# Mutating a nanobody against a KTSC domain

Target, a KTSC domain-containing protein from an Ignavibacteriota bacterium: MPEFKIINVTSSSIKSYGYDKQLRILRVWFLNGHVYDYIDVPNRIFERLQESPSKGEYINRIIKEFIFRKIA

Starting nanobody: EVQLVESGGGTVQPGGSLRLSCEVSGTDFYIIVMGWDRQAPGKQRELVATITSIGITKYADSVKGRFAISRDKDKNTVYLEMNNLKPEDTAVYYCDVKYLDYSRDRIRRSWGQGTQVTVSS

Predicted structure:
Amino acid sequence: MPEFKIINVTSSSIKSYGYDKQLRILRVWFLNGHVYDYIDVPNRIFERLQESPSKGEYINRIIKEFIFRKIA
Amino acid sequence: EVQLVESGGGTVQPGGSLRLSCEVSGTDFYIIVMGWDRQAPGKQRELVATITSIGITKYADSVKGRFAISRDKDKNTVYLEMNNLKPEDTAVYYCDVKYLDYSRDRIRRSWGQGTQVTVSS
Repeated sequence: MPEFKIINVTSSSIKSYGYDKQLRILRVWFLNGHVYDYIDVPNRIFERLQESPSKGEYINRIIKEFIFRKIA
Repeated sequence: EVQLVESGGGTVQPGGSLRLSCEVSGTDFYIIVMGWDRQAPGKQRELVATITSIGITKYADSVKGRFAISRDKDKNTVYLEMNNLKPEDTAVYYCDVKYLDYSRDRIRRSWGQGTQVTVSS
């Protein structure tokens, strides 16, 4: 089972995200209530997301292009 | 930026088999999805098969049960095993790669130059 440290985001579309480094799963909670897992996301990409001046923009431009599974 | 080198095309009789390969090389990239498109004369290019970085495969209905896609992560190489080939499989087959270009911080998609597959009696 994934284990996440939840990171809250100030964004027009994103509520929060969390990353499991061992499973390479990035979970994103959207403000509309939807939850997605992005699969096989390298830690290097997670680090770039953390460093991004706009988390929402980075998720939309990069993370959303990864393989995903809708959780909710 | 990546470079794609396809090989394994040729001419075979109906019912025959071919194995295509595509090696992806370059610097500072991460492959998300690899696959094969094909384009027959006078037709639009169509997706044939894809394989994800975690091994999930998808196939066009016209090739299901006859084609098998696989990859070698260590070599960044994708393969297409084509069995029970039919005249309608005649096309140029293109390696198709979706990847992250770390240097430009962008998702990109590249196609190879193509390899000809001809199925004729």

The site on the target comprises helix residues R44, I45, R48, Y58, R61, I62 and E65, strand residues R24 and I39, and loop residues D40, P42, F66 and I67. Numbering is sequential along each chain, without an antibody scheme.

All structures and effects here come from computation, with none measured by experiment. Mutations are always in the binder, and each variant is compared with the template, the best design so far.

## S53T + K98R + D105E

Q: Binder S53 (CDR2) hydrogen-bonds to target D40. In CDR3, K98 pairs with target E65, while D105 forms salt bridges with target R48 and R61 and a hydrogen bond to Y58. What do these conservative mutations do?

A: The variant scores below the template. T53 keeps its bond, but R98 loses the E65 salt bridge, and E105 loses the R61 salt bridge and Y58 bond. Binder Y102 also leaves target R48. Side-chain reach probably matters as well as charge.

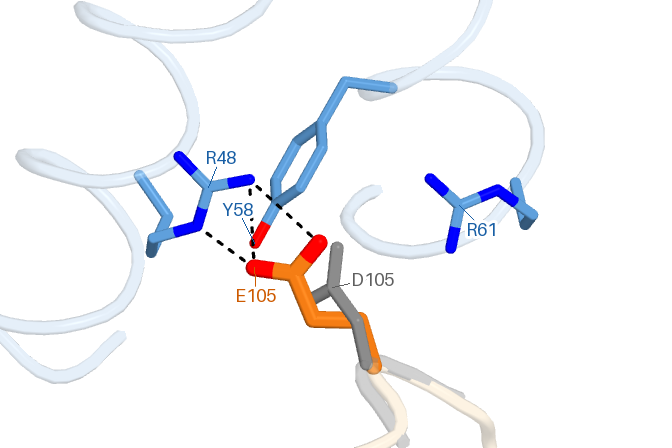
D105E beside target R48, Y58 and R61, with the old side chain gray, the new one orange and target residues blue. Each close-up shows one of several predicted models, with close polar atoms joined by dashes; the text goes by what most predictions agree on, which may be fewer bonds.

## D28V + Y30T + R106F

Q: In CDR1, D28 pairs with target R44, and Y30 hydrogen-bonds to target R24 and D40 while resting on P42 and F66. R106 (CDR3) only grazes target I62. How does replacing them fare?

A: It is predicted to be very harmful, and no reliable binding pose emerges. Removing a charge and an aromatic ring may leave CDR1 unanchored, though the mutations cannot be judged separately.

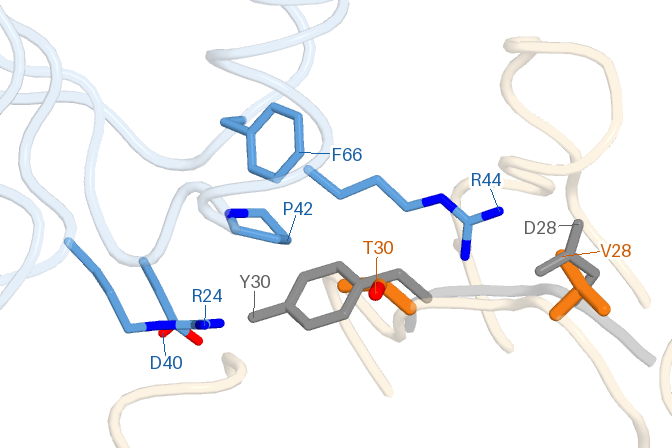
Y30T and D28V with target R24, D40, P42, R44 and F66.

## T57I + L100V + Y102F

Q: T57 (CDR2) has no stable target contact. In CDR3, L100 touches target I45 and I62, and Y102 lies along target R44, I45 and R48. What is the combined effect?

A: This is a better predicted binder and becomes the template. V100 touches target I45 and F66, F102 keeps the tyrosine's contacts, and I57 makes no steady contact. Binder D105 loses its bond to target Y58. A snugger nonpolar fit is plausible, but no single mutation can take the credit.

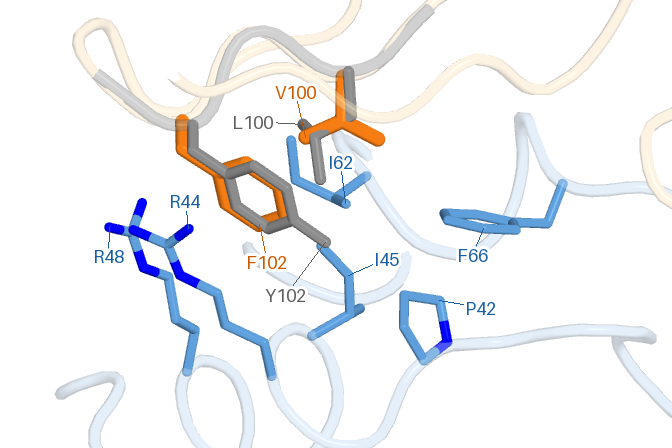
Y102F and L100V with target P42, R44, I45, R48, I62 and F66.

## Y30K + S53R + D105N

Q: Y30 and S53 both hydrogen-bond to target D40, and D105 pairs with target R48 and R61. What happens when all three positions become more positive?

A: The variant scores far below the template, with no dependable pose. Adding positive charge against an arginine-rich site, while removing a ring, is a likely cause.

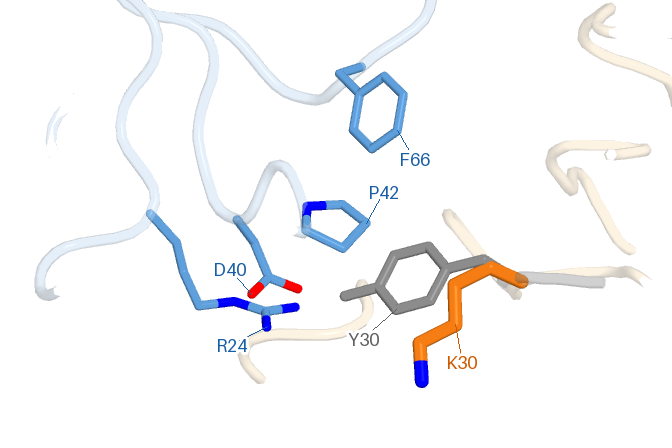
Y30K, with the variant laid onto the template's pose, near target R24, D40, P42 and F66.

## Y30W + I32W

Q: Y30 and I32, both in CDR1, share target F66, and Y30 also bonds to target R24 and D40. What does tryptophan do at both positions?

A: The pair is predicted to be strongly deleterious. W30 keeps target P42 and F66 without the hydrogen bonds. W32 moves to target E65, where binder K98 loses its backbone bond and close contact, and binder V100 leaves target F66. Crowding is the likely problem.

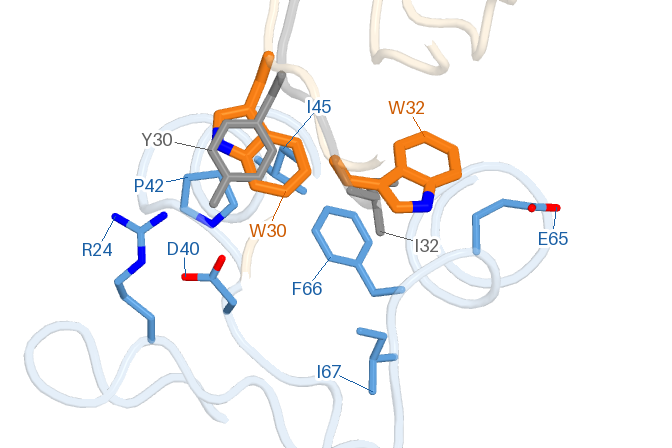
Y30W and I32W among target R24, D40, P42, I45, E65, F66 and I67.

## D28N + V100I

Q: D28 forms a salt bridge with target R44, and V100 sits against target I45 and F66. How do these close substitutes compare?

A: They give a much poorer predicted binder. N28 retains only a hydrogen bond to R44. I100 keeps valine's partners, but binder I32 loses target F66. Either the missing charge or the disturbed packing could be responsible.

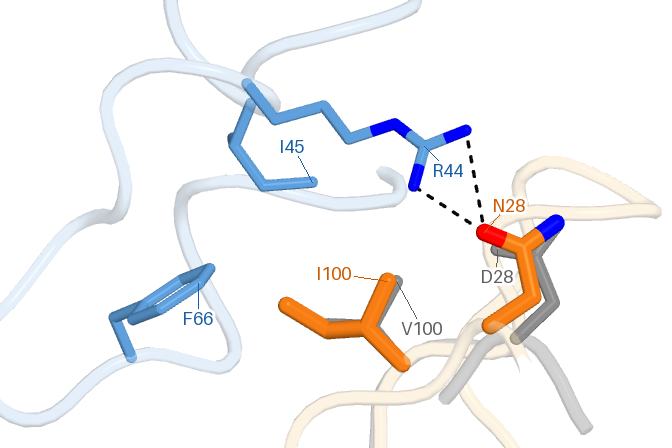
V100I and D28N with target R44, I45 and F66.

## Y30D + S53T

Q: Y30 spans target R24, D40, P42 and F66, and S53 bonds to D40. What follows from aspartate and threonine here?

A: The variant falls far below the template in predicted binding. T53 keeps its bond, but D30 touches only P42, and binder I54 loses target I39. Aspartate probably covers this nonpolar patch poorly and may be repelled by target D40.

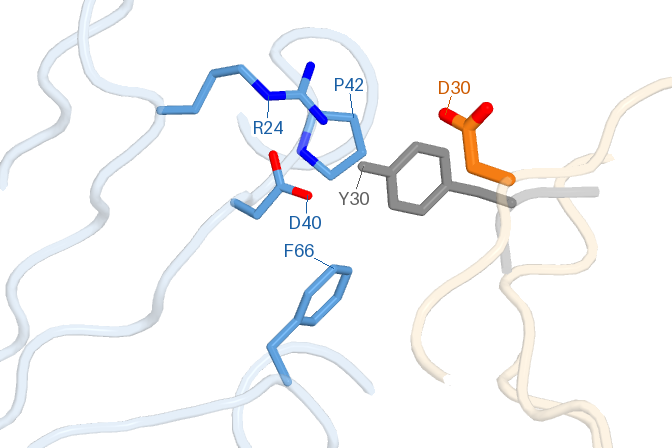
Y30D near target R24, D40, P42 and F66.

## I32V

Q: I32 rests against target F66. What is the effect of trimming one methyl group?

A: It is predicted to be harmful. V32 still touches F66, so the contacts offer no clear explanation; the shorter side chain may fill the space less completely.

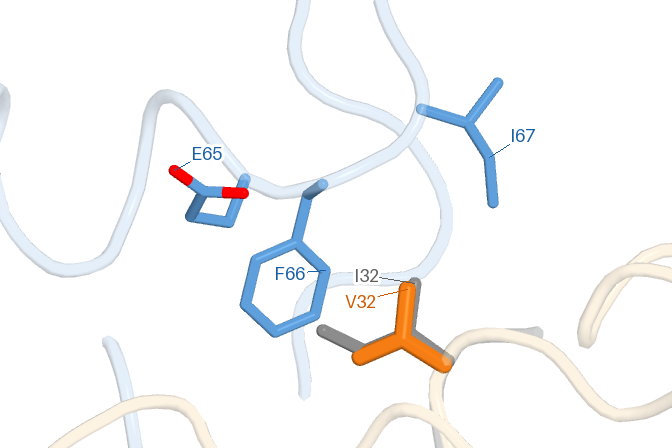
I32V beside target E65, F66 and I67.

## I54W

Q: I54 (CDR2) nestles against target I39, D40 and I67. How does a large aromatic compare?

A: Tryptophan scores below isoleucine. W54 keeps I39 and D40 and adds a backbone hydrogen bond to D40, but loses I67. The flat ring seems to match this surface less well than a branched chain.

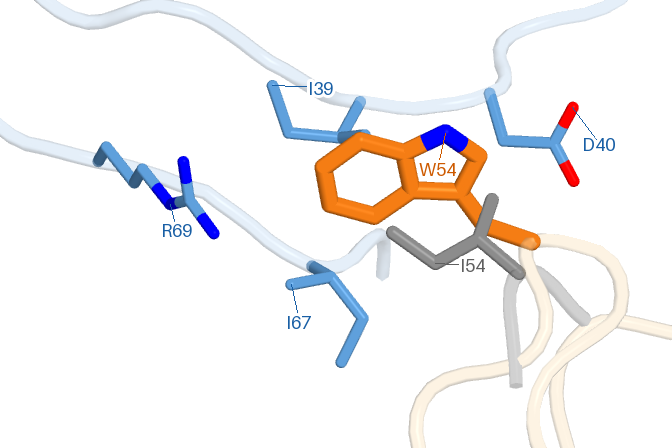
I54W with target I39, D40, I67 and R69.

## I32F + I107Y

Q: I32 touches target F66, and I107 (CDR3) touches target I62 and E65. What happens when both become aromatic?

A: The change is predicted to be very harmful. F32 moves to E65, Y107 keeps only E65, and binder K98 loses its hold there, salt bridge included. As with W32, a ring at position 32 may displace the lysine, though Y107 could contribute.

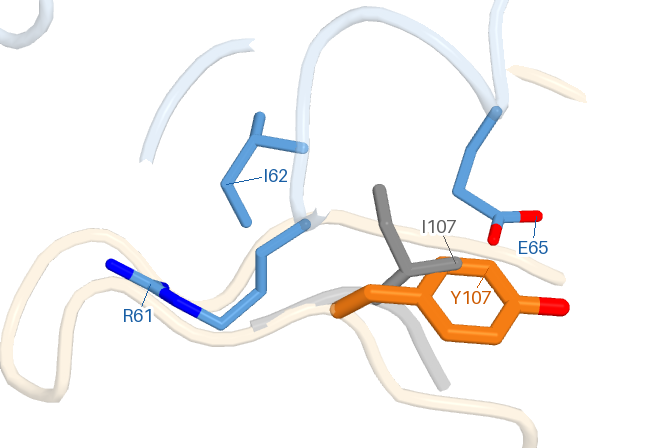
I107Y beside target R61, I62 and E65.

## T52R + I54T + R106Q

Q: T52 (CDR2) touches target I67, I54 covers target I39, D40 and I67, and R106 only brushes target R61 and I62. How does this set fare?

A: It yields a poorer predicted binder. R52 keeps I67 and bonds to the backbone of target E65, while binder K98 loses its own bond there. T54 retains only D40, and Q106 stays peripheral. The new bond seems merely to replace another while nonpolar contact shrinks.

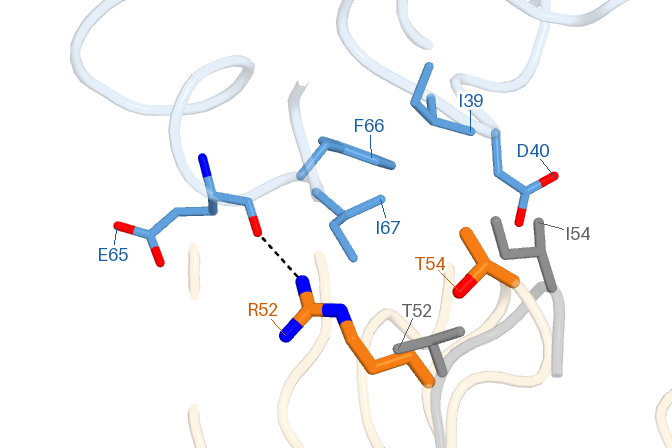
I54T and T52R with target I39, D40, E65, F66 and I67.

## D105G

Q: D105 forms salt bridges with target R48 and R61, and a backbone hydrogen bond to R61. What does removing its side chain do?

A: The mutation is predicted to be deleterious. The backbone bond survives but the salt bridges vanish, suggesting that the carboxylate between the arginines is valuable.

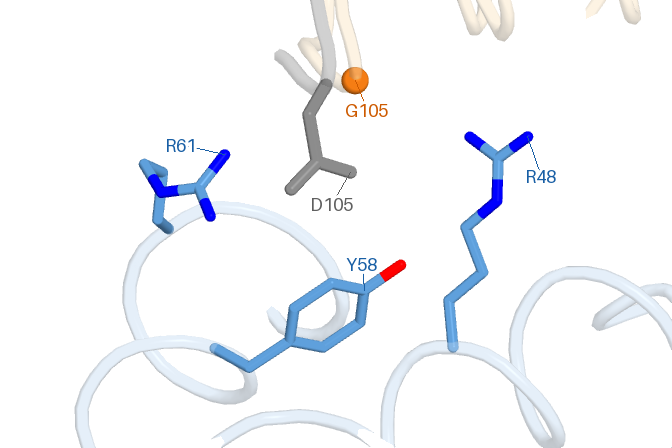
D105G near target R48, Y58 and R61.

## D105T

Q: What if the same aspartate, paired with target R48 and R61, becomes a small, neutral, polar threonine?

A: This scores below the template. T105 hydrogen-bonds to R48 and touches target Y58, but has no salt bridges or R61 bond. Binder F102 gains target P42, while Y30 loses target F66. Neutral contacts apparently cannot replace the charge.

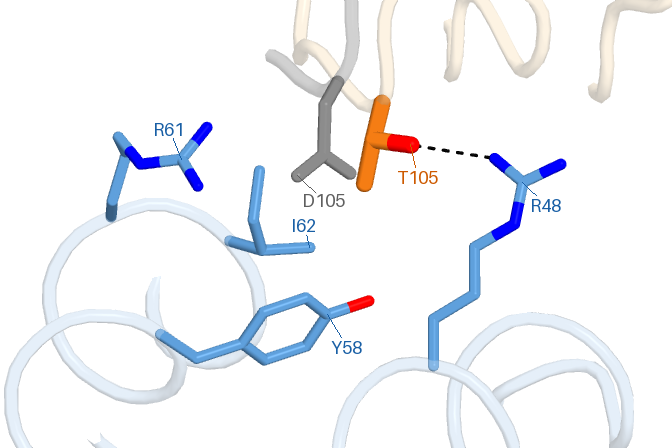
D105T with target R48, Y58, R61 and I62.

## I54V + V100G + D105T

Q: I54 touches target I39, D40 and I67; V100 touches target I45 and F66; D105 pairs with target R48 and R61. What is their joint effect when mutated?

A: The variant is a far poorer predicted binder. V54 loses I67, G100 has no stable contact, and T105 lies against target R48, Y58 and I62 without salt bridges. Binder Y30 and F102 shift their contacts too. The drop exceeds that of D105T alone, perhaps because glycine leaves a cavity.

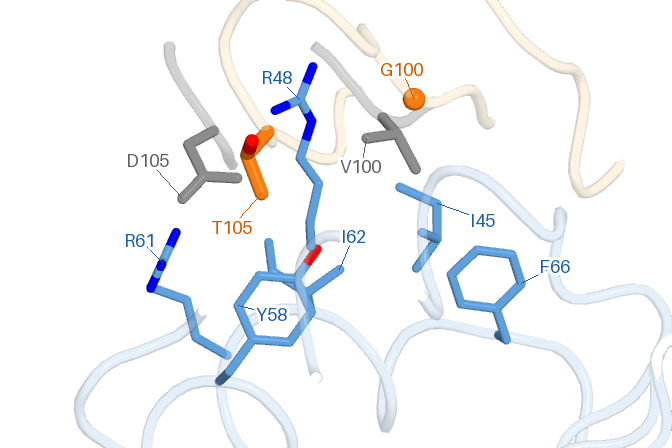
D105T and V100G with target I45, R48, Y58, R61, I62 and F66.

## V100I

Q: V100 contacts target I45 and F66. What does isoleucine do here without the accompanying D28N?

A: It is predicted to be strongly harmful. I100 keeps both partners, but binder I32 again loses target F66, perhaps nudged away by the extra methyl. This mutation could account for the earlier pair's drop, leaving the cost of D28N unknown.

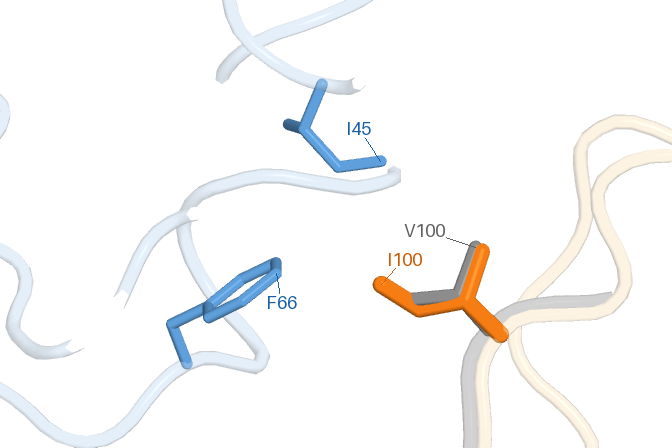
V100I against target I45 and F66.

## Y30F

Q: Y30 hydrogen-bonds to target R24 and D40, and its ring lies on P42 and F66. What happens without the hydroxyl?

A: The mutation is predicted to be beneficial, and the variant becomes the template. F30 gives up the hydrogen bonds and keeps the ring contacts. Those bonds may not have repaid the cost of stripping water from the hydroxyl. Ring fit therefore looks more important, so the earlier tryptophan pair probably suffered from bulk.

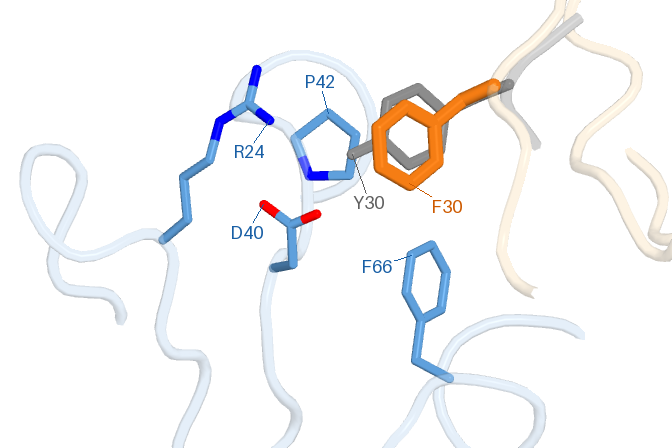
Y30F with target R24, D40, P42 and F66.

## F102G

Q: F102 lies along target R44, I45 and R48, with a backbone hydrogen bond to R48. How does glycine compare?

A: Glycine scores below phenylalanine. The backbone bond remains and binder D28 gains a salt bridge to R48, but the ring contacts disappear. Covering the isoleucine and the arginines' nonpolar stems seems to be worth more.

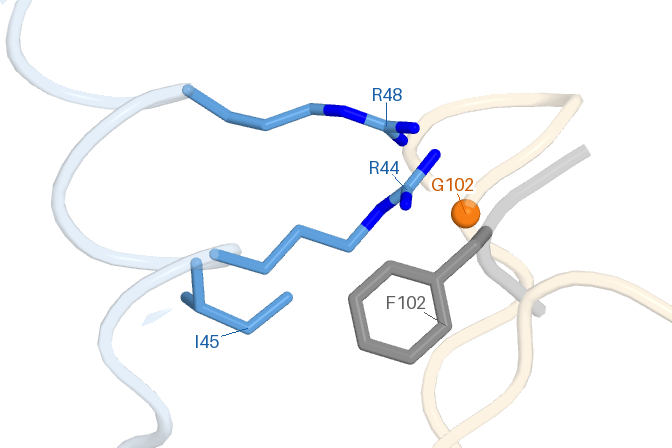
F102G beside target R44, I45 and R48.

## S53R + D105Q

Q: S53 hydrogen-bonds to target D40, and D105 pairs with target R48 and R61. What does gaining a positive charge and losing a negative one do?

A: The combination is predicted to be deleterious. R53 forms a salt bridge with D40 but approaches the like-charged target R24, and binder I54 loses target I39 and I67. Q105 makes no salt bridges, and binder F102 loses its backbone bond to R48. These costs probably outweigh the new ion pair.

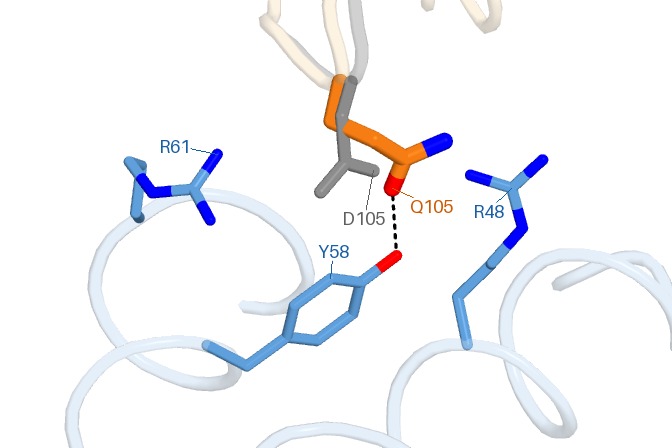
D105Q with target R48, Y58 and R61.

## V100Y + F102Y

Q: V100 touches target I45 and F66, and F102 lies along target R44, I45 and R48. What does tyrosine do at both positions?

A: The pair is predicted to be helpful and becomes the template. Y100 touches target I45 and I62 and hydrogen-bonds to R48 and Y58. Y102, the starting residue restored, keeps the same contacts, and binder D105 regains its bond to Y58. Unlike I100, Y100 points away from F66, which may explain why its bulk fits. The new contacts center on Y100, but neither mutation is tested alone.

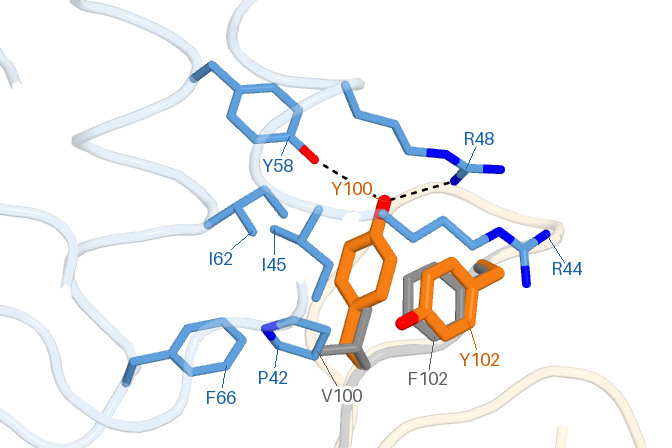
F102Y and V100Y with target P42, R44, I45, R48, Y58, I62 and F66.

## The final design

The best design carries Y30F + T57I + L100Y relative to the start. It scores far above the starting nanobody, and its predicted interface is confident.

Final sequence: EVQLVESGGGTVQPGGSLRLSCEVSGTDFFIIVMGWDRQAPGKQRELVATITSIGIIKYADSVKGRFAISRDKDKNTVYLEMNNLKPEDTAVYYCDVKYYDYSRDRIRRSWGQGTQVTVSS

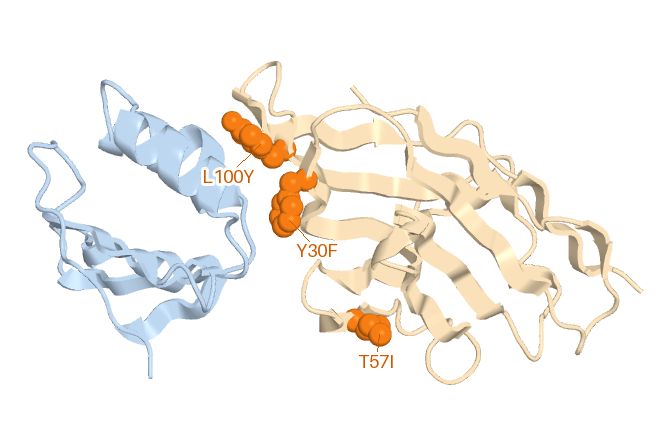
The final complex, with the target pale blue, the binder pale orange and side chains that differ from the start as orange spheres.

## What this target wants

The predictions favor closely fitted nonpolar side chains: phenylalanine at binder position 30 over target P42 and F66, isoleucine at 32 against F66, and isoleucine at 54 across I39 and I67. Position 102 favors a ring along target R44, I45 and R48. At 100, shape seems to matter more than size, and the best design uses tyrosine to reach target R48 and Y58.

They also favor aspartate at 105 between target R48 and R61. Binder D28, S53 and K98 remain paired with target R44, D40 and E65, and I107 remains against target I62, although none is tested alone. I57 has no demonstrated role.

The predictions argue against isoleucine at 100, tryptophan at 54, shortening 32, removing the ring at 102 and neutralizing 105. Variants with rings at 32, nonaromatic residues at 30 or arginine at 53 also score poorly, though always with other mutations. Here, a new hydrogen bond or salt bridge rarely appears to make up for disturbed packing.